Replacing residues in a PglD minibinder

The target is a PglD N-terminal domain-containing protein from Pseudomonadota.

Target sequence: MSDTELLLIGGGGHARSVMDVIEQHPQFSVAGVVDADNSFKTVGAYPVLGEDADLPGLVKKWPDCLVTLGQVGTGAMRERLYENACGLGGRFPVLKSPLAYVSPLAALGKGTVVMHHALVNAGARVGRNVIINTKALVEHDAVIGDHTHVATGAIVNGEVRIGQRCLIGSGAVIKQGVRINDDVTIGAGARIVKDILTPGCYLDLGQPLNPRAPHHV

Starting minibinder: SEDEVSEDDRRRILIFLNWILTEVLGEREIDEETRKVVREFLEQVRDVYKEYAPGNTEILRLLDRLIEAVGKTKEEMRAAAEELIAAIE

Co-folded model of the target and the binder:
Amino acid sequence: MSDTELLLIGGGGHARSVMDVIEQHPQFSVAGVVDADNSFKTVGAYPVLGEDADLPGLVKKWPDCLVTLGQVGTGAMRERLYENACGLGGRFPVLKSPLAYVSPLAALGKGTVVMHHALVNAGARVGRNVIINTKALVEHDAVIGDHTHVATGAIVNGEVRIGQRCLIGSGAVIKQGVRINDDVTIGAGARIVKDILTPGCYLDLGQPLNPRAPHHV
Amino acid sequence: SEDEVSEDDRRRILIFLNWILTEVLGEREIDEETRKVVREFLEQVRDVYKEYAPGNTEILRLLDRLIEAVGKTKEEMRAAAEELIAAIE
Repeated sequence: MSDTELLLIGGGGHARSVMDVIEQHPQFSVAGVVDADNSFKTVGAYPVLGEDADLPGLVKKWPDCLVTLGQVGTGAMRERLYENACGLGGRFPVLKSPLAYVSPLAALGKGTVVMHHALVNAGARVGRNVIINTKALVEHDAVIGDHTHVATGAIVNGEVRIGQRCLIGSGAVIKQGVRINDDVTIGAGARIVKDILTPGCYLDLGQPLNPRAPHHV
Repeated sequence: SEDEVSEDDRRRILIFLNWILTEVLGEREIDEETRKVVREFLEQVRDVYKEYAPGNTEILRLLDRLIEAVGKTKEEMRAAAEELIAAIE
């Protein structure tokens, strides 16, 4: 057996990026894609094998799976897909780009993908089915809950604790030590300097300016 | 002035609006959860303008148009977003 064939659950743009990472691994190959919208015959070079309703049969044939549905909001749909496939007997390997750095002192849960040029530093603990997207940084001792997406270029500074099903938007920066509870969506480019303990969508607008950046300068 | 948001807020709002153009509208389809999240963010932008720049009635009008467009086609959402970006820049 020369490789493990991966069933990709979700066929949008994120799946295209994950395919690029898989193609860097001689031990993995893409079996095909499952997509709720089956009007497309292929995604990139790979066939669409069926819809979500077809998962029981597809998981029997290809039990090694990744959730490749992109996440622009909460991780609730990604969680449902992951749990459904697990209940059907799916296994979820960890996928790491050879162009990423993941410290040997970090831990990654099943089904987590670490994309090109991402960095997961020493002591970080990343849950299951997490996306650590292209050029994202997860600093030392940070905790990332299950089904969370740390989007392209986002910076999660040291000792930050992020709950489950969160989105840390593209290019967002989370100050060291901040706690973000479950079901929080952080908007693209936001700078988060205080704990966020209530589910919802957050941008860092209307915040009092720090002394170095007066409001009306 | 009372008709302008802070420079920091303006910059971050422009980053967010460009994220709509690049990430949200870059998807083949926009599902209901995504539309809900986008609408919630836009309502927060609108609240900031209402609080800090209430005299900027043109931007408030364009924000309302974009919020409405979130439920429409990608082409309509793109047009509304681009018009708003141009007004803020």

Every structure and binding outcome here is predicted by computation, not measured.

Which way do R28Q and Q44M shift affinity? In the binder, loop residue R28 forms a salt bridge with target D35 and rests on F40, while Q44 in helix 2 hydrogen-bonds to the backbone of target C201.

Result: Downward; predicted affinity drops sharply. Q28 hydrogen-bonds to target G11 and D35, and M44 lies against C201 and L203. Methionine's side chain cannot replace glutamine's hydrogen bond, which may be part of the cost.

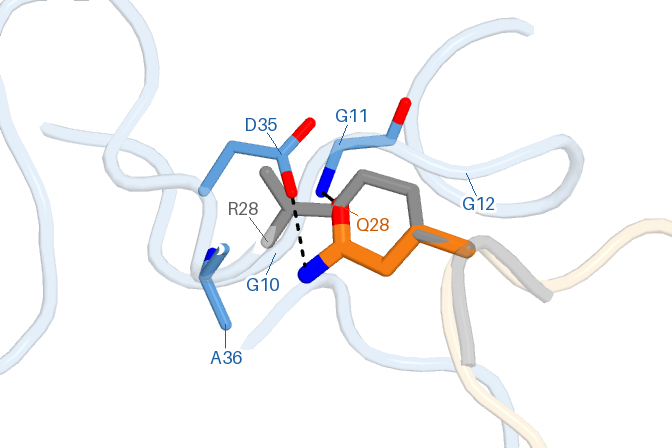
R28Q near target G11 and D35, with the old side chain gray, the new one orange and target residues blue. In every panel, a dashed line is a polar contact in that particular model; the text follows the consensus of the predictions, so the two can differ.

Should E7P, R12E and E29N go into the next round? In helix 1, E7 has no lasting target contact, and R12 pairs with target D204 near the like-charged R191. Loop residue E29 sits near target D37.

Result: No; they seem to undermine binding badly. No reliable bound arrangement emerges. Glutamate may repel D204, and proline may disturb the helix.

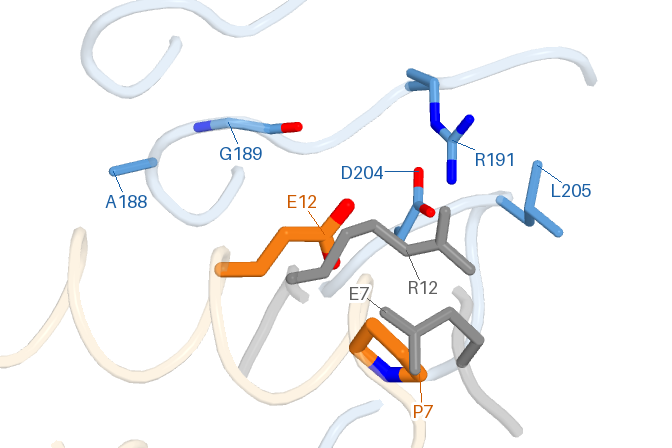
R12E and E7P, with target R191, D204 and L205.

Will the design with S6R, E7T and D9L bind worse? S6 and E7 make no steady contact, while D9 in helix 1 touches target L205 and hydrogen-bonds to the G206 backbone.

Result: Yes, it is predicted to bind worse. R6 and T7 stay off the target. L9 keeps L205 but cannot make the hydrogen bond, a plausible cost, and binder Y52 loses target G206.

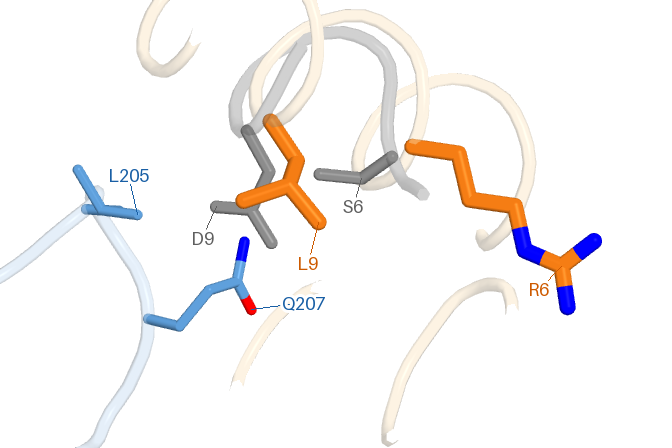
D9L and S6R, with target L205 and Q207.

Is a design with D8L and F41H worth ordering? D8 in helix 1 pairs with target R191 and touches L209. F41 in helix 2 covers target T185, G187 and C201 through L203.

Result: No; modelled binding falls steeply, and the binder finds no dependable placement. Leucine cannot form the salt bridge, and the smaller, more polar histidine probably suits F41's broad patch poorly.

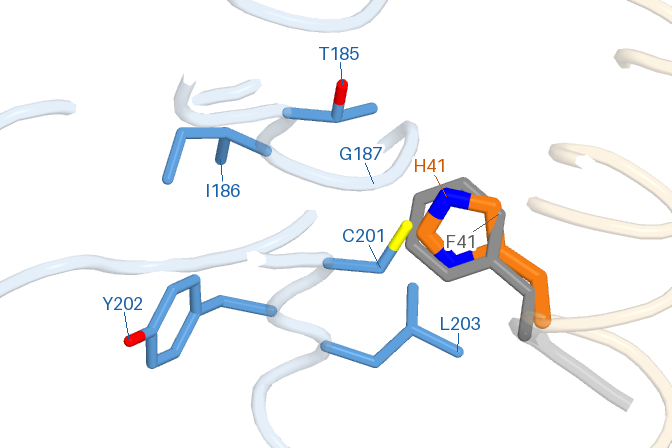
F41H among target T185, G187, C201, Y202 and L203.

Are D9L and V45L positive, negative or null for affinity? D9 contacts target L205 and G206, while V45 in helix 2 only grazes target L203 and L205.

Result: Negative, most likely. L45 reaches no further, L9 merely brushes target L205, and binder I13 loses that residue. Despite new contacts from binder R28 and Q44, a second setback involving D9L suggests aspartate's hydrogen bond is useful.

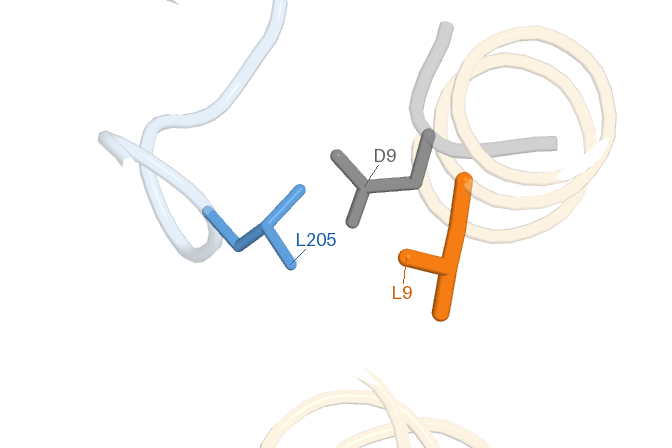
D9L beside target L205.

In which direction do F16E and E33F move affinity? F16 in helix 1 lightly touches target L203, and E33 in helix 2 hydrogen-bonds to target T74.

Result: Downward, by a large predicted margin, with no convincing complex. A charge beside nonpolar L203 may be costly, and phenylalanine cannot keep the bond to T74.

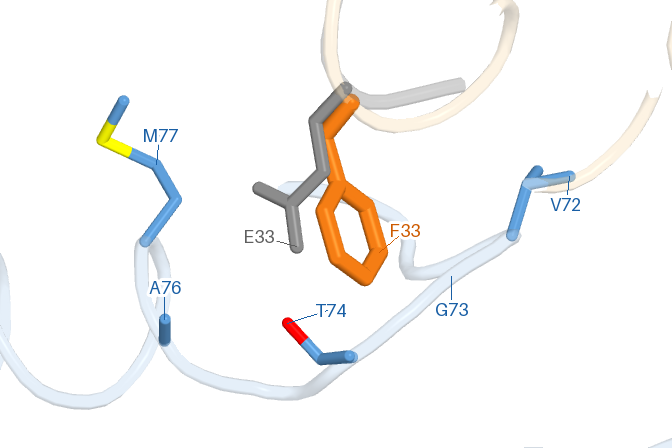
E33F, with target V72, G73, T74 and M77.

Do V48Y and E51K belong in the next round? Both are in helix 2, where V48 rests on target L205 and E51 has no steady contact.

Result: Yes; they seem to boost binding, and both carry forward in the best design so far. Y48 spans target L205 and G206, while K51 stays clear and binder R12 loses its hydrogen bond to the target D204 backbone. The ring's longer reach may explain the gain, though a charge effect from K51 is possible.

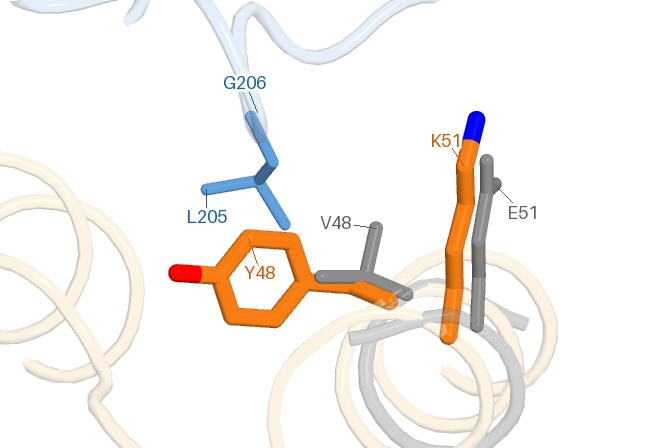
V48Y and E51K, with target L205 and G206.

Will adding D8E, E27Q and Q44N weaken binding? D8 now lacks a steady contact, loop residue E27 skims target V72, and Q44 bonds to the target C201 backbone.

Result: Yes, binding is predicted to be much weaker. E8 gains a salt bridge with target R191 and Q27 still skims V72, but N44 loses the hydrogen bond. Asparagine may be too short to hold it reliably.

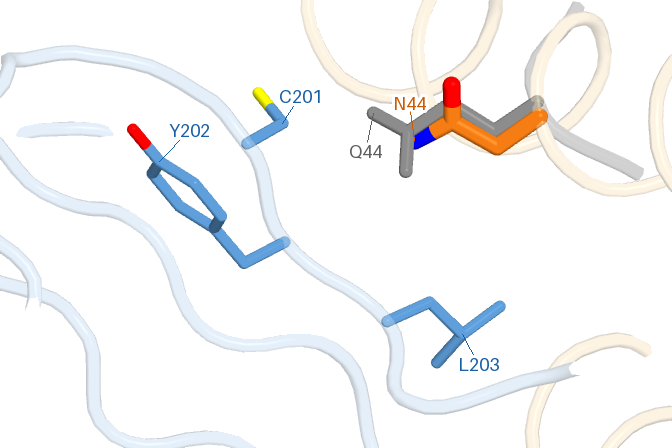
Q44N beside target C201, Y202 and L203.

Would E27Q, Q44N and Y52K bind better or worse than the best design so far? E27 grazes target V72, Q44 bonds to target C201, and Y52 in helix 2 rests on target G206.

Result: Worse; predicted binding drops. Q27 settles against V72 and K52 leaves the target. N44 keeps the backbone bond this time, so losing that bond cannot explain this decline.

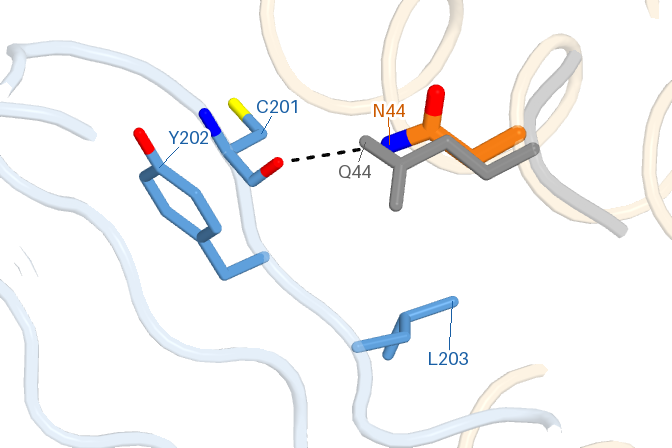
Q44N with target C201 through L203.

How do R12F and Y48F rate for affinity? R12 lies against target R191 and pairs with D204, while Y48 covers target L205 and G206.

Result: Strongly negative, most likely. F48 keeps both contacts and F12 still meets R191, but the salt bridge disappears and binder D9 slips off target L205. Losing arginine is the more visible suspect, though tyrosine's hydroxyl may also matter.

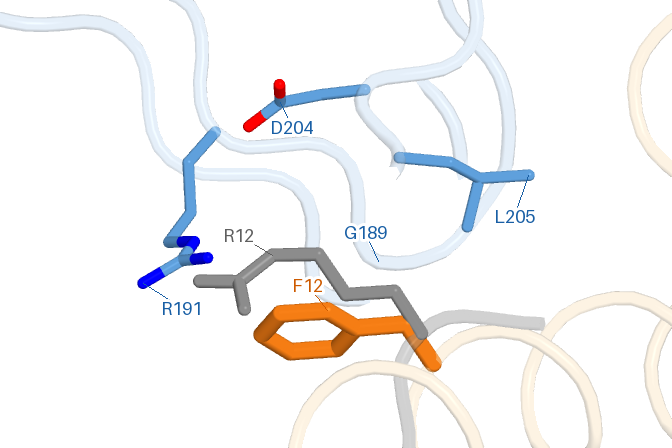
R12F near target G189, R191 and D204.

Where do E27Q, T34I and Y52K take affinity? E27 brushes target V72, T34 in helix 2 rests on that same valine, and Y52 touches target G206.

Result: Upward; affinity likely rises, and all three carry forward in the best design so far. Q27 and I34 both press on V72, while K52 has no steady contact. Binder R12 and I15 gain target G189, and D9 loses L205. Isoleucine plausibly suits valine better than polar threonine does. E27Q and Y52K fared worse alongside Q44N, but that comparison cannot separate adding I34 from keeping Q44.

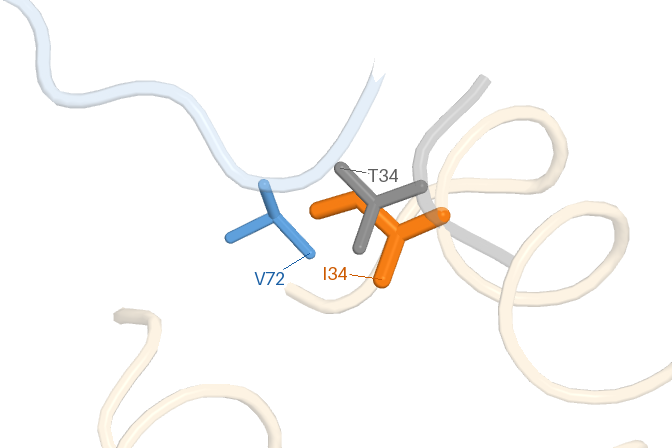
T34I beside target V72.

Should I13L and V37A be kept for the next round? I13 in helix 1 leans on target L205, and V37 in helix 2 on target C201.

Result: No; they seem to weaken binding. L13 loses its contact and A37 hardly reaches C201. Side-chain shape and size probably matter here, even among nonpolar residues.

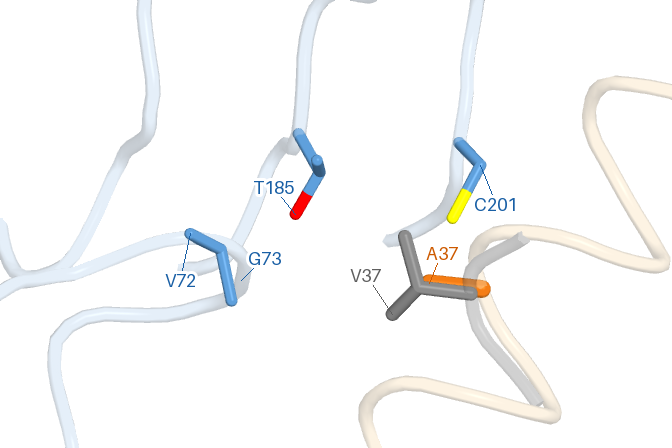
V37A near target V72, G73, T185 and C201.

Is the design with I13M and F16Y going to bind worse? I13 contacts target L205, and F16 now sits against target L203.

Result: Yes, far worse in the prediction. Y16 adds target G187 and A188, but M13 loses L205. Binder R12 shifts from target G189 to D204, I15 loses G189, and Q44 loses a bond to the L203 backbone. The lost isoleucine fit or a poorly accommodated tyrosine hydroxyl could be responsible.

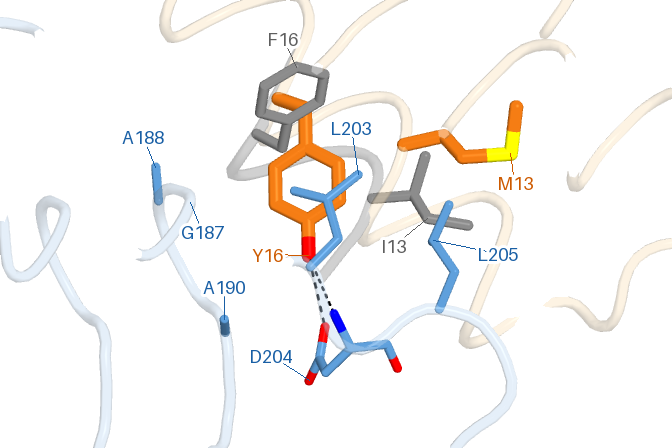
F16Y and I13M, with target G187, A188, L203 and L205.

Would you order a design with F41L and Q44Y? F41 spans target T185 through G187 and C201 through L203, and Q44 hydrogen-bonds to the C201 and L203 backbones.

Result: No; computed binding drops greatly. L41 retains only G187, C201 and Y202, while Y44 touches L203 without either hydrogen bond. Reduced coverage and lost polar pairing probably both contribute.

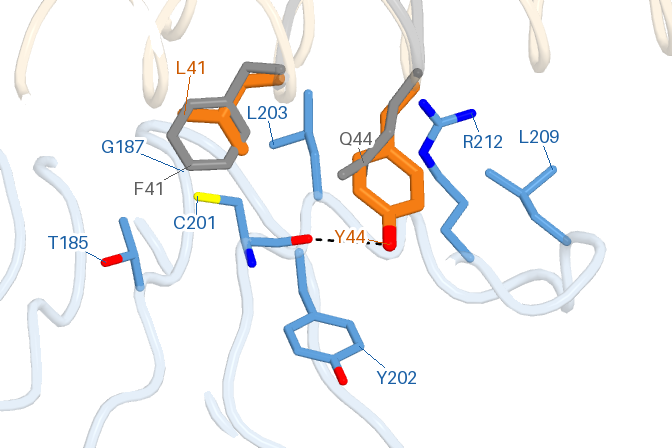
F41L and Q44Y, with target T185, G187 and C201 through L203.

Are W19M and V37D positive, negative or null? W19 in helix 1 lies across target V72 and A188, and V37 meets target C201.

Result: Very negative, most likely, with no trustworthy bound structure. Methionine lacks tryptophan's broad face, and aspartate brings charge to a nonpolar contact, so either could be the cause.

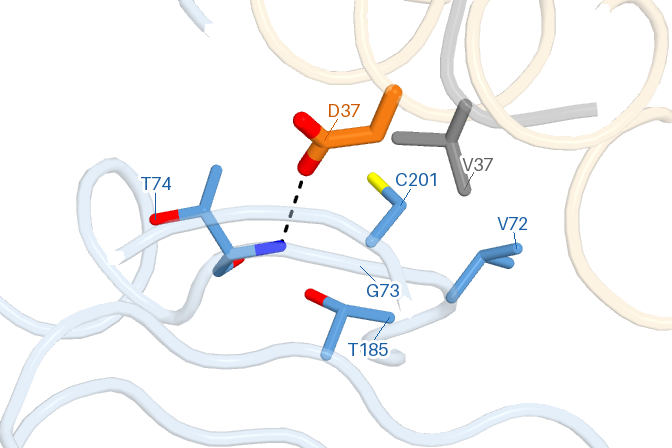
V37D near target V72, T185 and C201.

Which way do F16I, Q27F and R28S shift affinity? F16 touches target L203 and Q27 touches target V72. R28 bonds to the target G11 backbone, pairs with D35 and D37, and rests on F40.

Result: Neither way; affinity is likely about unchanged, and the replacements are not kept. I16 adds target G187 and A188, F27 adds G70, and S28 has no steady contact. Binder R12 moves toward target D204, and it and I15 lose G189. New packing may offset the lost salt bridges, or R28 may matter less than its contacts suggest.

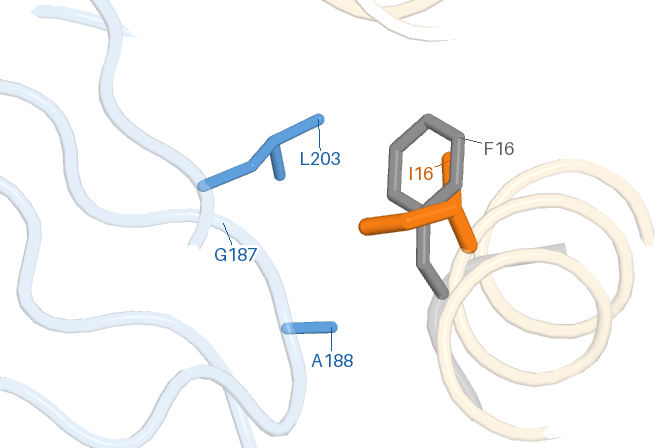
F16I with target G187, A188 and L203.

The best design overall carries E27Q, T34I, V48Y, E51K and Y52K. It is predicted to bind far better than the start, with a confidently modelled interface.

Final sequence: SEDEVSEDDRRRILIFLNWILTEVLGQREIDEEIRKVVREFLEQVRDYYKKKAPGNTEILRLLDRLIEAVGKTKEEMRAAAEELIAAIE

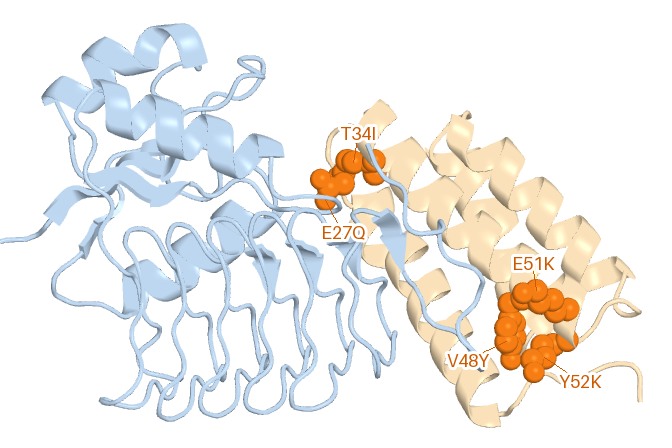
The final complex, with the target pale blue, the binder pale orange and side chains that differ from the start as orange spheres.

What does this target want from a binder? The predictions favor nonpolar coverage: F41 over the target's T185 and C201 strands, V37 against target C201, W19 and I34 around target V72, I15 at target A188 and G189, and I13 and Y48 at target L205. Binder position 16 appears to accept phenylalanine or isoleucine. Among polar residues, they favor Q44 bonding to the target C201 and L203 backbones, D9 bonding to the target G206 backbone, and arginine at position 12, near target G189 and D204. The binder loop at 27 and 28 looks more tolerant.

The predictions disfavor shrinking binder positions 19, 37 or 41, putting acids at 12, 16 or 37, and replacing D9, I13 or Q44. Since replacements always came in groups, these preferences remain inferences.